A binder for this site, on an anti-sigma factor antagonist from Actinomycetota, faced a problem of mixed chemistry. Greasy helical side chains lay among serines, exposed backbone and charged loops, and covering the first kind of surface risked stripping water from the second. Every structure and outcome here was computed, and none was confirmed by experiment.

Target sequence: MMAGQHTHDPHPDRIVHGMDRQPLAFRSAQDADESSLAVAGEIDMSTAESFYEQARALIDSRTSMLVLDLGEVTFCDSLGVAALVRIYKHAIAAGCRLRLTNLRSHVAHILEISGLDQVFEVEPA

Starting binder, an 80-residue minibinder: RRRDVEIEEVEVYLPDGVRRYLFFVLPIVRDGEPRYRVTLFFTRDDEGERVLDIDHVDLPTKEAAEAVVAAIIAEIRALQ

Predicted structure:
């Protein structure tokens, strides 16, 4: 948007997604003290709360690690980012580590611009 | 808890109740220097196409970052 109009490092980025909306689907597993959640579809106004609730439900007093597999996330808007932060805050409060895996480039870019790549533990591809 | 990072977040709705701004303020390291990043997210609908606009600025202190957020919010509200 503002790229090329500033003499300083201009960083307004525009992330544009396709016109088709995809439903959000989940697959979860628990093994010992590790829970995992694979997420597929779009994380936006209509799905962000469901995403948060699904992740939160996998963290109990025995859970030391939650792994979020975001490899099939096709869209993530501001509410999706807020849900990730909310999951992080919940995990920290519960003494649970949060690890993100299989990030597609658009999600990785969002984390990089926001500085959240310095907060979230991200497993290399 | 060394991995705890305080993430300050502020959400501002425009008067239409649909469009919103989301701000994060969090500590980062940039070029080996500690900074506070203010990130602004704005989601809008452009002819049926969802667009996420992201912008950021890095400040040397948390107080400066919070002042920037407050100033931007005041500007947003003044335009209403």
């Amino acid at each position: 948007m503002m790229a090329g109009q500033h003499t300083h490092d201009p960083h307004p980025d525009r992330i544009v997604h396709g016109m088709d909306r995809q439903p959000l689907a989940f697959r979860s597993a628990q093994d010992a003290d590790e829970s995992s959640l694979a997420v597929a579809g779009e994380i936006d106004m209509s799905t962000a709360e469901s995403f948060y609730e699904q992740a939160r439900a996998l963290i109990d007093s025995r859970t030391s690690m939650l792994v979020l597999d975001l490899g099939e996330v096709t869209f993530c808007d501001s509410l999706g980012v807020a849900a990730l932060v909310r999951i992080y805050k919940h995990a920290i409060a519960a003494g649970c580590r949060l690890r993100l895996t299989n990030l597609r480039s658009h999600v990785a870019h969002i984390l990089e611009i926001s500085g959240l790549d310095q907060v979230f533990e991200v497993e290399p591809a | 808890r060394r991995r705890d990072v305080e993430i300050e977040e502020v959400e501002v709705y425009l008067p239409d109740g649909v469009r919103r701004y989301l701000f994060f303020v969090l500590p980062i390291v940039r070029d080996g220097e500690p900074r506070y990043r203010v990130t602004l997210f704005f989601t809008r609908d452009d002819e049926g196409e969802r667009v996420l606009d992201i912008d950021h600025v890095d400040l040397p202190t948390k107080e400066a970052a919070e002042a920037v957020v407050a100033a931007i919010i005041a500007e947003i509200r003044a335009l209403q």

Each step made one or two swaps in the template, meaning the best design up to that point.

## Step 1: T39->H + R50->V

Binder T39, in strand 3, hydrogen-bonded to the backbone of target S114. Binder R50, in strand 4, formed salt bridges with target E42 and D44 and lay against F75. With both swaps, the predicted hold on the target loosened greatly. No reliable pose emerged. Valine could not pair with the acids and histidine may have crowded the serine, but their effects were not separated.

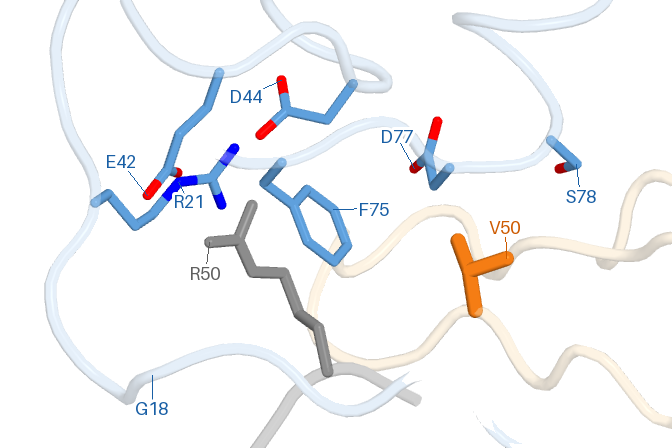
R50->V laid onto the earlier pose near target R21, E42, D44 and F75, with the old side chain gray, the new one orange and target residues blue. Here and below, any dashes link polar atoms that lie close in one sampled model; the text follows the consensus of the predictions, so the two can differ.

## Step 2: V29->Q

Binder V29, in strand 2, made a backbone hydrogen bond to target Q118. Predicted affinity declined from the template's. Glutamine kept that bond, and binder L26 gained target G115 and V119, so the contacts did not explain the decline.

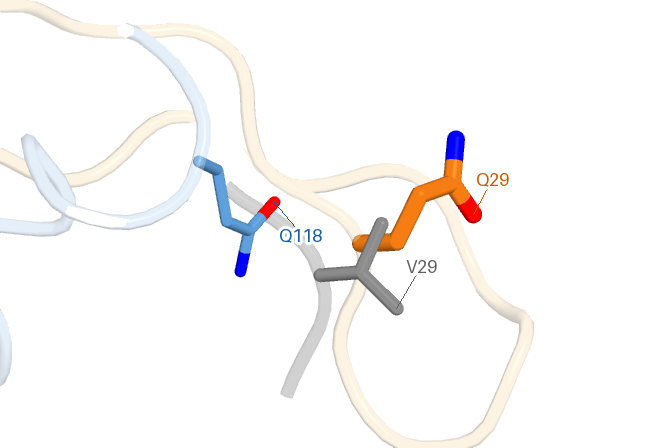
V29->Q beside target Q118.

## Step 3: L26->Q

Binder L26, in strand 2, rested on target L116. The swap was modelled as a severe impairment. The binder found no dependable placement, probably because a polar amide was a poor partner for this greasy patch.

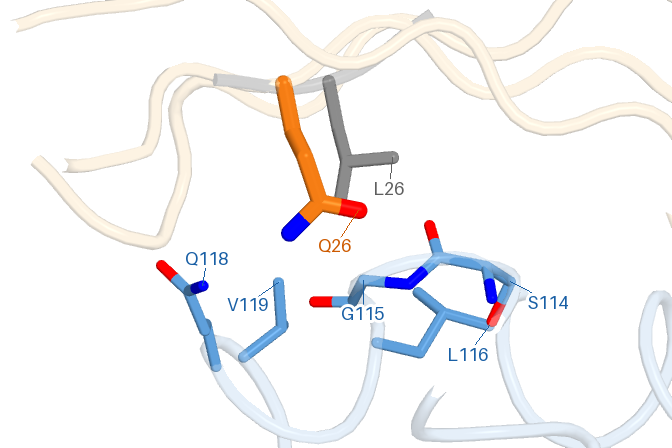
L26->Q laid onto the earlier pose near target G115, L116 and V119.

## Step 4: E47->D

Binder E47 sat in a loop without lasting target contact. The computed effect of shortening it was a reduction in binding. Aspartate also stayed clear, but the pose moved, and hydrogen bonds from binder V5 to target Y88 and binder T43 to target S78 disappeared. Any cost was presumably indirect.

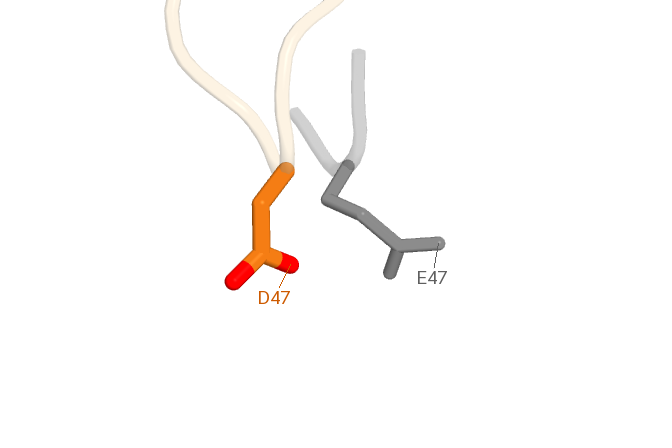
E47->D, with no target residue close enough to draw.

## Step 5: D53->N

Binder D53, in strand 4, had no regular partner on the target. With its charge removed, the predicted hold loosened. Asparagine found no partner either. The pose shifted, and binder V5 took over from I7 the backbone bond to target K89, but no local contact accounted for the result.

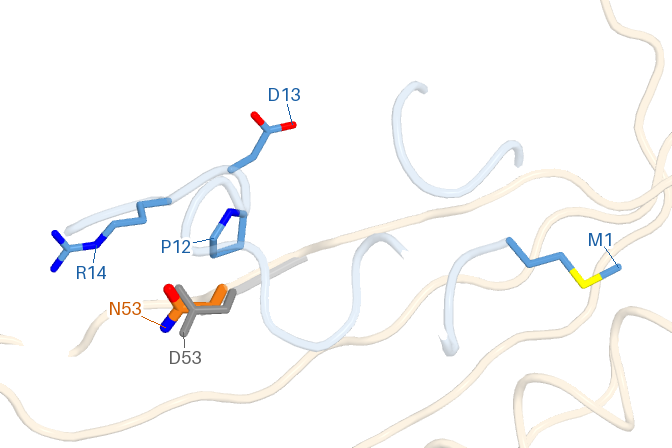
D53->N near target P12, D13 and R14.

## Step 6: R20->L

Binder R20, in strand 2, leaned on target L79. Expected affinity fell below the template's. Leucine still met L79, in a shifted pose, which suggested that hydrophobic contact alone was not all this position needed.

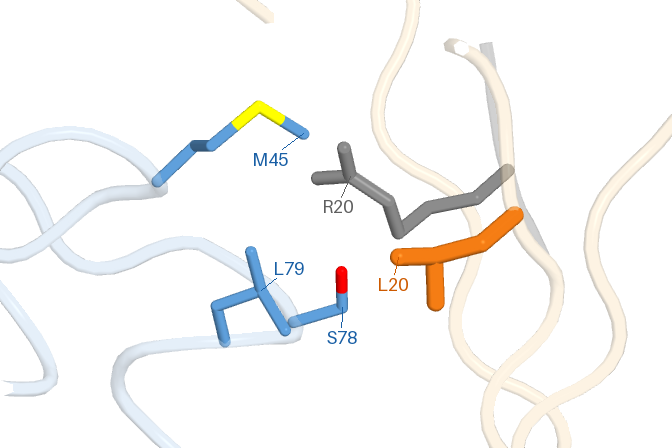
R20->L near target M45, S78 and L79.

## Step 7: R3->W

Binder R3, in the N-terminal loop, made a backbone hydrogen bond to target Y88 and lay near the like charge of target R97. The prediction for tryptophan was an impairment. It only grazed Y88 and the bond was gone, perhaps because the bulky ring fitted poorly.

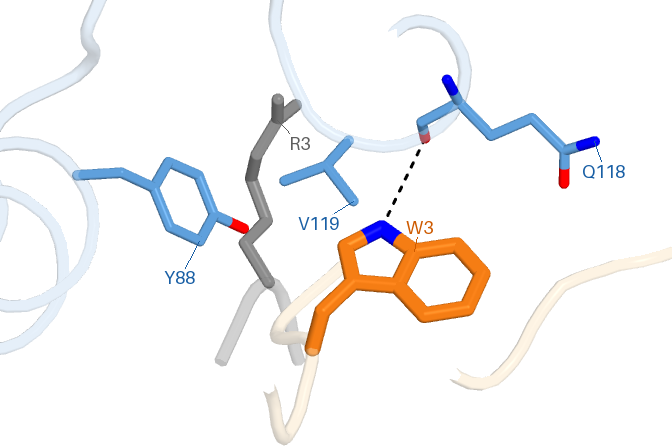
R3->W near target Y88, Q118 and V119, with the old binder laid onto the new pose.

## Step 8: V5->N + F41->Y

Binder V5, in the same loop, touched target V119 and bonded through its backbone to Y88. Binder F41, in strand 3, covered target S78, V81 and S114. Judged against the template, the predicted effect was a large reduction in binding. No trustworthy pose remained. Both swaps put polar groups into largely greasy surroundings, and either could have been responsible.

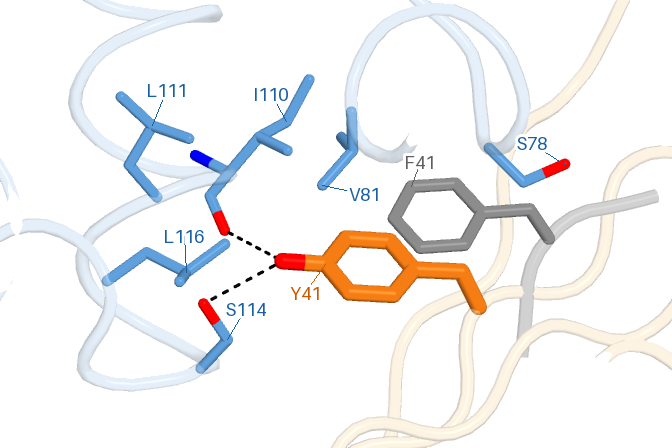
F41->Y among target S78, V81, I110, S114 and L116.

## Step 9: V51->T + H56->F

Both binder positions lay in strand 4, where V51 had no steady contact and H56 just brushed target I113. With this pair, the predicted hold tightened, and the variant became the template. T51 now met target R14 and F56 settled on I113, while binder D45 gained a salt bridge to target R21. A hydroxyl plausibly suited the polar arginine and a phenyl ring the isoleucine, though neither swap was tested alone.

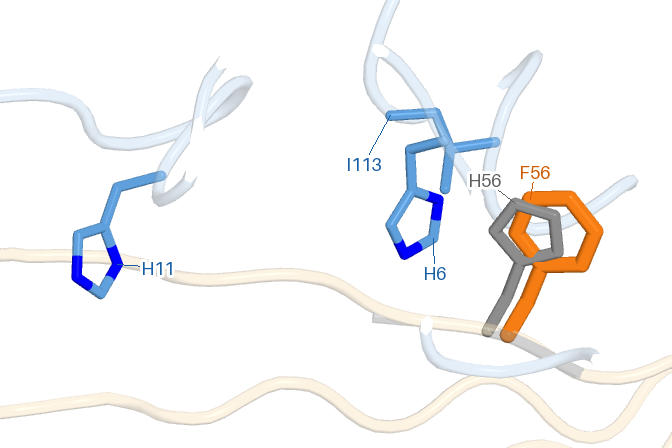
H56->F near target H6, H11 and I113.

## Step 10: R20->H

In the new template, binder R20 touched target L79 and formed a salt bridge with D77. Predicted affinity improved, and H20 was carried forward with T51 and F56. Histidine gave up the salt bridge but lay against target S78 and L79 and hydrogen-bonded to S78. Its compact polar ring apparently served both neighbours, as leucine could not. Farther away, binder D4 paired with target K89.

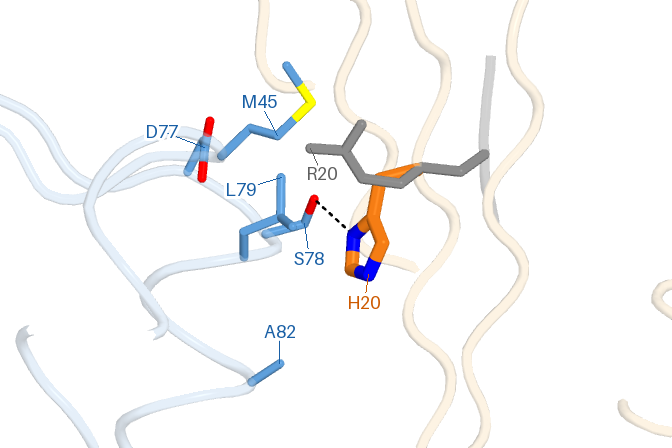
R20->H near target D77, S78 and L79.

## Step 11: R2->P + T43->L

Binder R2, in the N-terminal loop, lay on target I92. Binder T43, in strand 3, touched target D77 and hydrogen-bonded to the side chain and backbone of S78. The pair was modelled as a major impairment. P2 hardly reached target Y88, and L43 kept D77 but lost both bonds. Leaving the serine unsatisfied was a likely cost, though proline may have contributed.

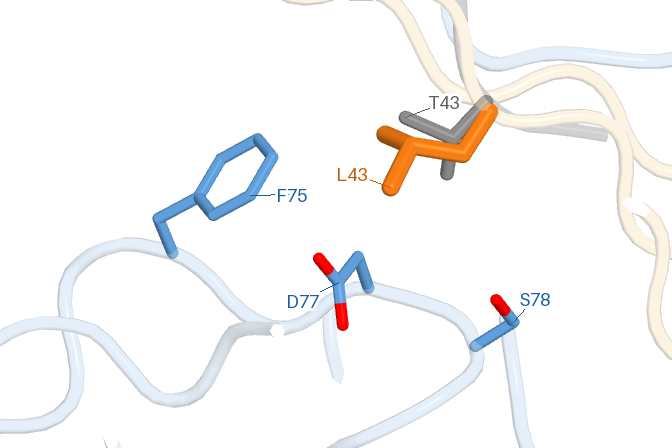
T43->L near target F75, D77 and S78, with the old binder laid onto the new pose.

## Step 12: R3->F + T51->I

Binder R3 now hydrogen-bonded to target Y88 and the backbone of Q118, while binder T51 touched target V16. The computed effect on binding was a reduction. F3 kept the Y88 bond and traded the other for packing against Q118 and V119, and I51 spanned target R14 and V16. The added nonpolar contact seemingly did not repay the polar groups removed, but the blame could not be divided.

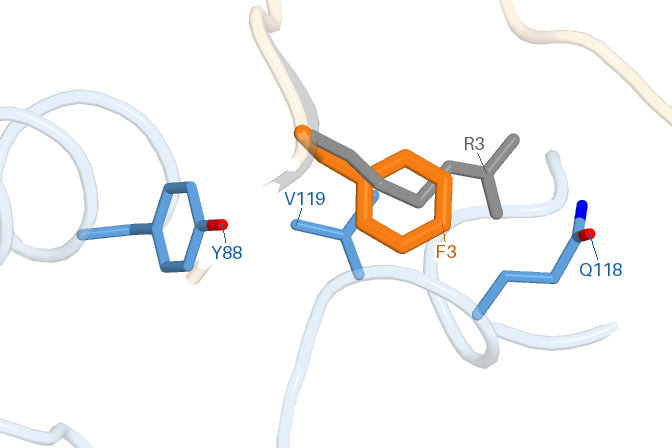
R3->F near target Y88, Q118 and V119.

## Step 13: E9->Q + I54->L

Binder E9, in strand 1, skimmed target A82. Binder I54, in strand 4, paired backbones with target D13 and contacted I110 and I113. With these swaps, the predicted hold was essentially unchanged, and the template stayed. Q9 remained peripheral and L54 preserved all of isoleucine's contacts, so either aliphatic shape seemed acceptable.

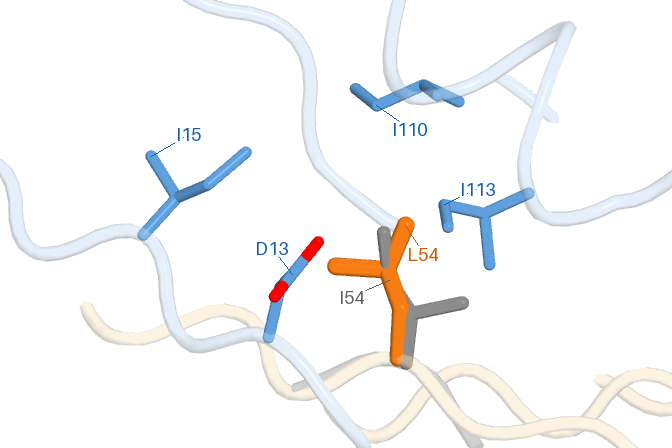
I54->L near target D13, I15, I110 and I113.

## Step 14: L22->V + F42->M

Binder L22, in strand 2, reached target S78, V81 and A82, whereas binder F42, in strand 3, scarcely met S78. Expected affinity dropped far below the template's. V22 lost V81 and M42 stayed marginal. The shorter valine may have left a gap, or losing phenylalanine may have disturbed the binder's own packing.

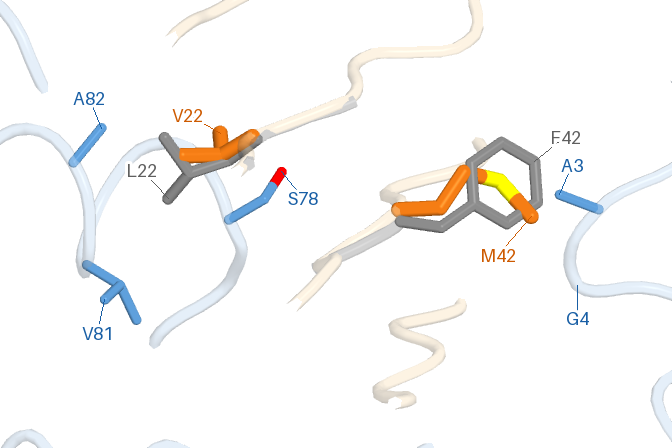
L22->V + F42->M near target S78, V81 and A82.

## Step 15: D55->A

Binder D55, in strand 4, rested against target P12. Alanine was a predicted impairment. It barely reached the proline, and binder F56 exchanged target D9 for I113. The longer side chain may have helped position the target's N-terminal segment.

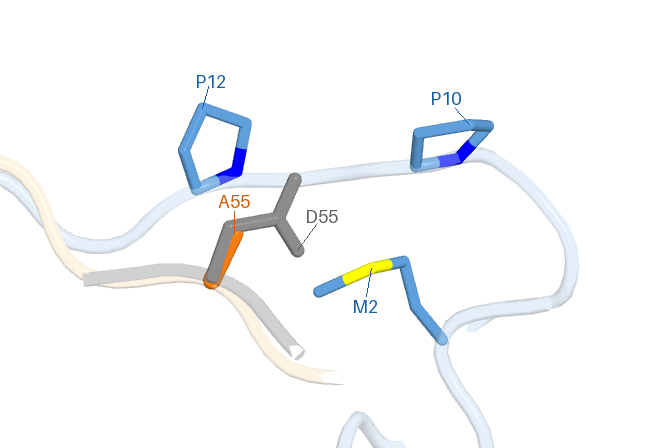
D55->A near target P10 and P12.

## Step 16: R2->P

Binder R2, lying on target I92, was this time swapped alone. The modelled effect on binding was a reduction. Proline kept I92, but the salt bridge from binder D4 to target K89 vanished, possibly because the loop was constrained. The decline was smaller than in step 11, implying that T43->L had added a cost there.

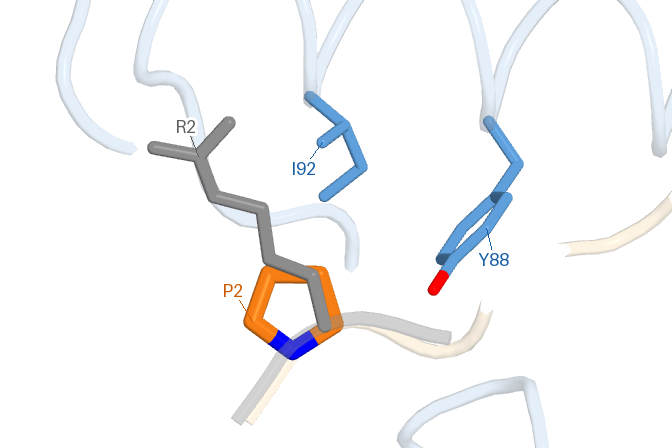
R2->P near target Y88 and I92.

## Step 17: R3->M + L52->F

Binder R3 bonded to target Y88 and Q118. Binder L52, in strand 4, paired backbones with target I15 and touched I15, D77 and S78. With both swapped, the predicted hold stayed about the same, and the template was kept. M3 retained the Y88 bond and met target V119, while F52 lost I15 but reached target I110. Gains and losses may have balanced, and a charge at position 3 appeared dispensable.

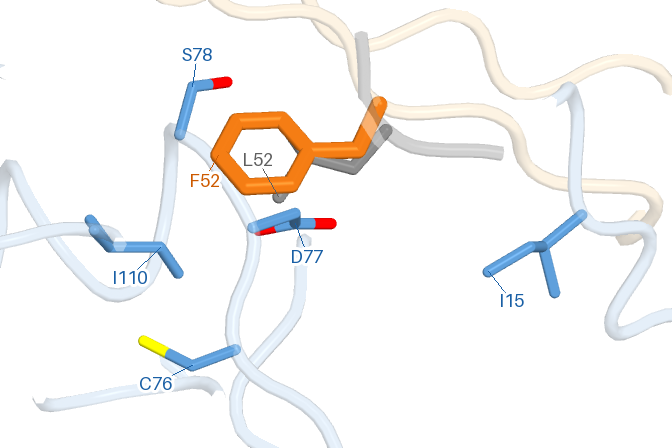
L52->F near target I15, D77, S78 and I110.

## Step 18: H20->F + D55->T

Binder H20 hydrogen-bonded to target S78 and touched L79, and binder D55 met target P12. Predicted affinity declined steeply. The pose moved, and neither new residue kept a steady contact. Phenylalanine lacked histidine's hydrogen-bonding nitrogens, a plausible cause, but position 55 had also been sensitive on its own.

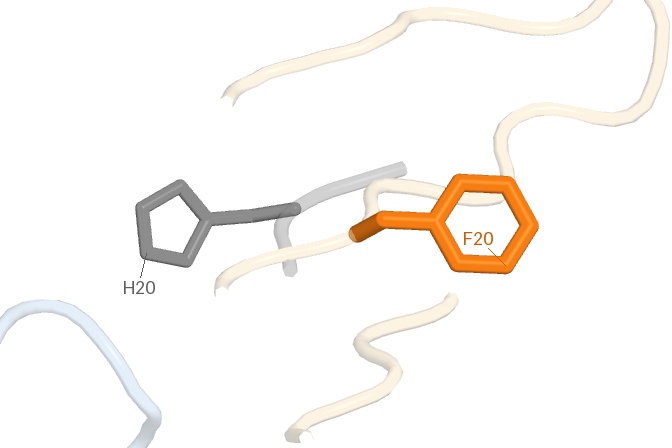
H20->F, with the old binder laid onto the new pose and no target residue close enough to draw.

## Step 19: L52->E

Binder L52 lay against target I15, D77 and S78 and shared a backbone bond with I15. Glutamate was computed to be a severe impairment. It hydrogen-bonded to S78, but the pose shifted, the I15 pairing went, and binder H20 lost its own bond to S78. An acid was probably unwelcome beside target D77, where leucine and phenylalanine had both fitted.

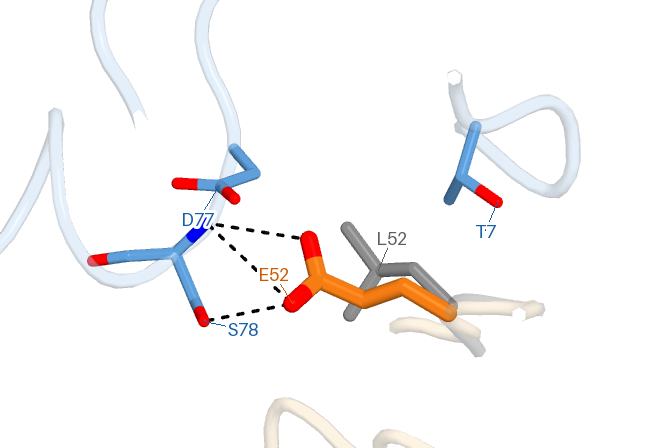
L52->E near target D77 and S78, with the old binder laid onto the new pose.

## What the target wanted

The best design was the template from step 10, carrying R20->H + V51->T + H56->F. It was predicted to bind far better than the start, with a confidently modelled interface.

Final binder: RRRDVEIEEVEVYLPDGVRHYLFFVLPIVRDGEPRYRVTLFFTRDDEGERTLDIDFVDLPTKEAAEAVVAAIIAEIRALQ

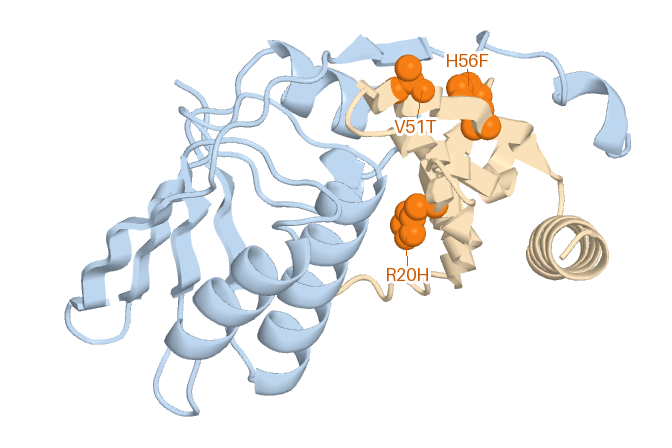
The whole final complex, with the target pale blue, the binder pale orange and side chains that differ from the start as orange spheres.

The predictions favored a hydrophobic face on the target's helices: binder L26 on target L116 and V119, and leucine or isoleucine at binder position 54 on target I110 and I113. Binder L22 and F41 covered target V81, though both were tested only in paired swaps. Around target S78, the models preferred modest hydrogen-bonding side chains, binder H20 and probably T43, with a nonpolar residue at position 52.

Binder strand 4 paired backbones with target D13, I15 and H17. Along it, the favored design kept R50 for target E42 and D44, D53 beside target R14 and D55 against target P12, with T51 and F56 supported only as a pair.

The predictions argued against glutamine at binder position 26, an acid at 52, purely nonpolar side chains at 20, proline at 2 and probably bulky rings at 3. Even positions without direct contact, such as binder E47, could not be assumed free to change.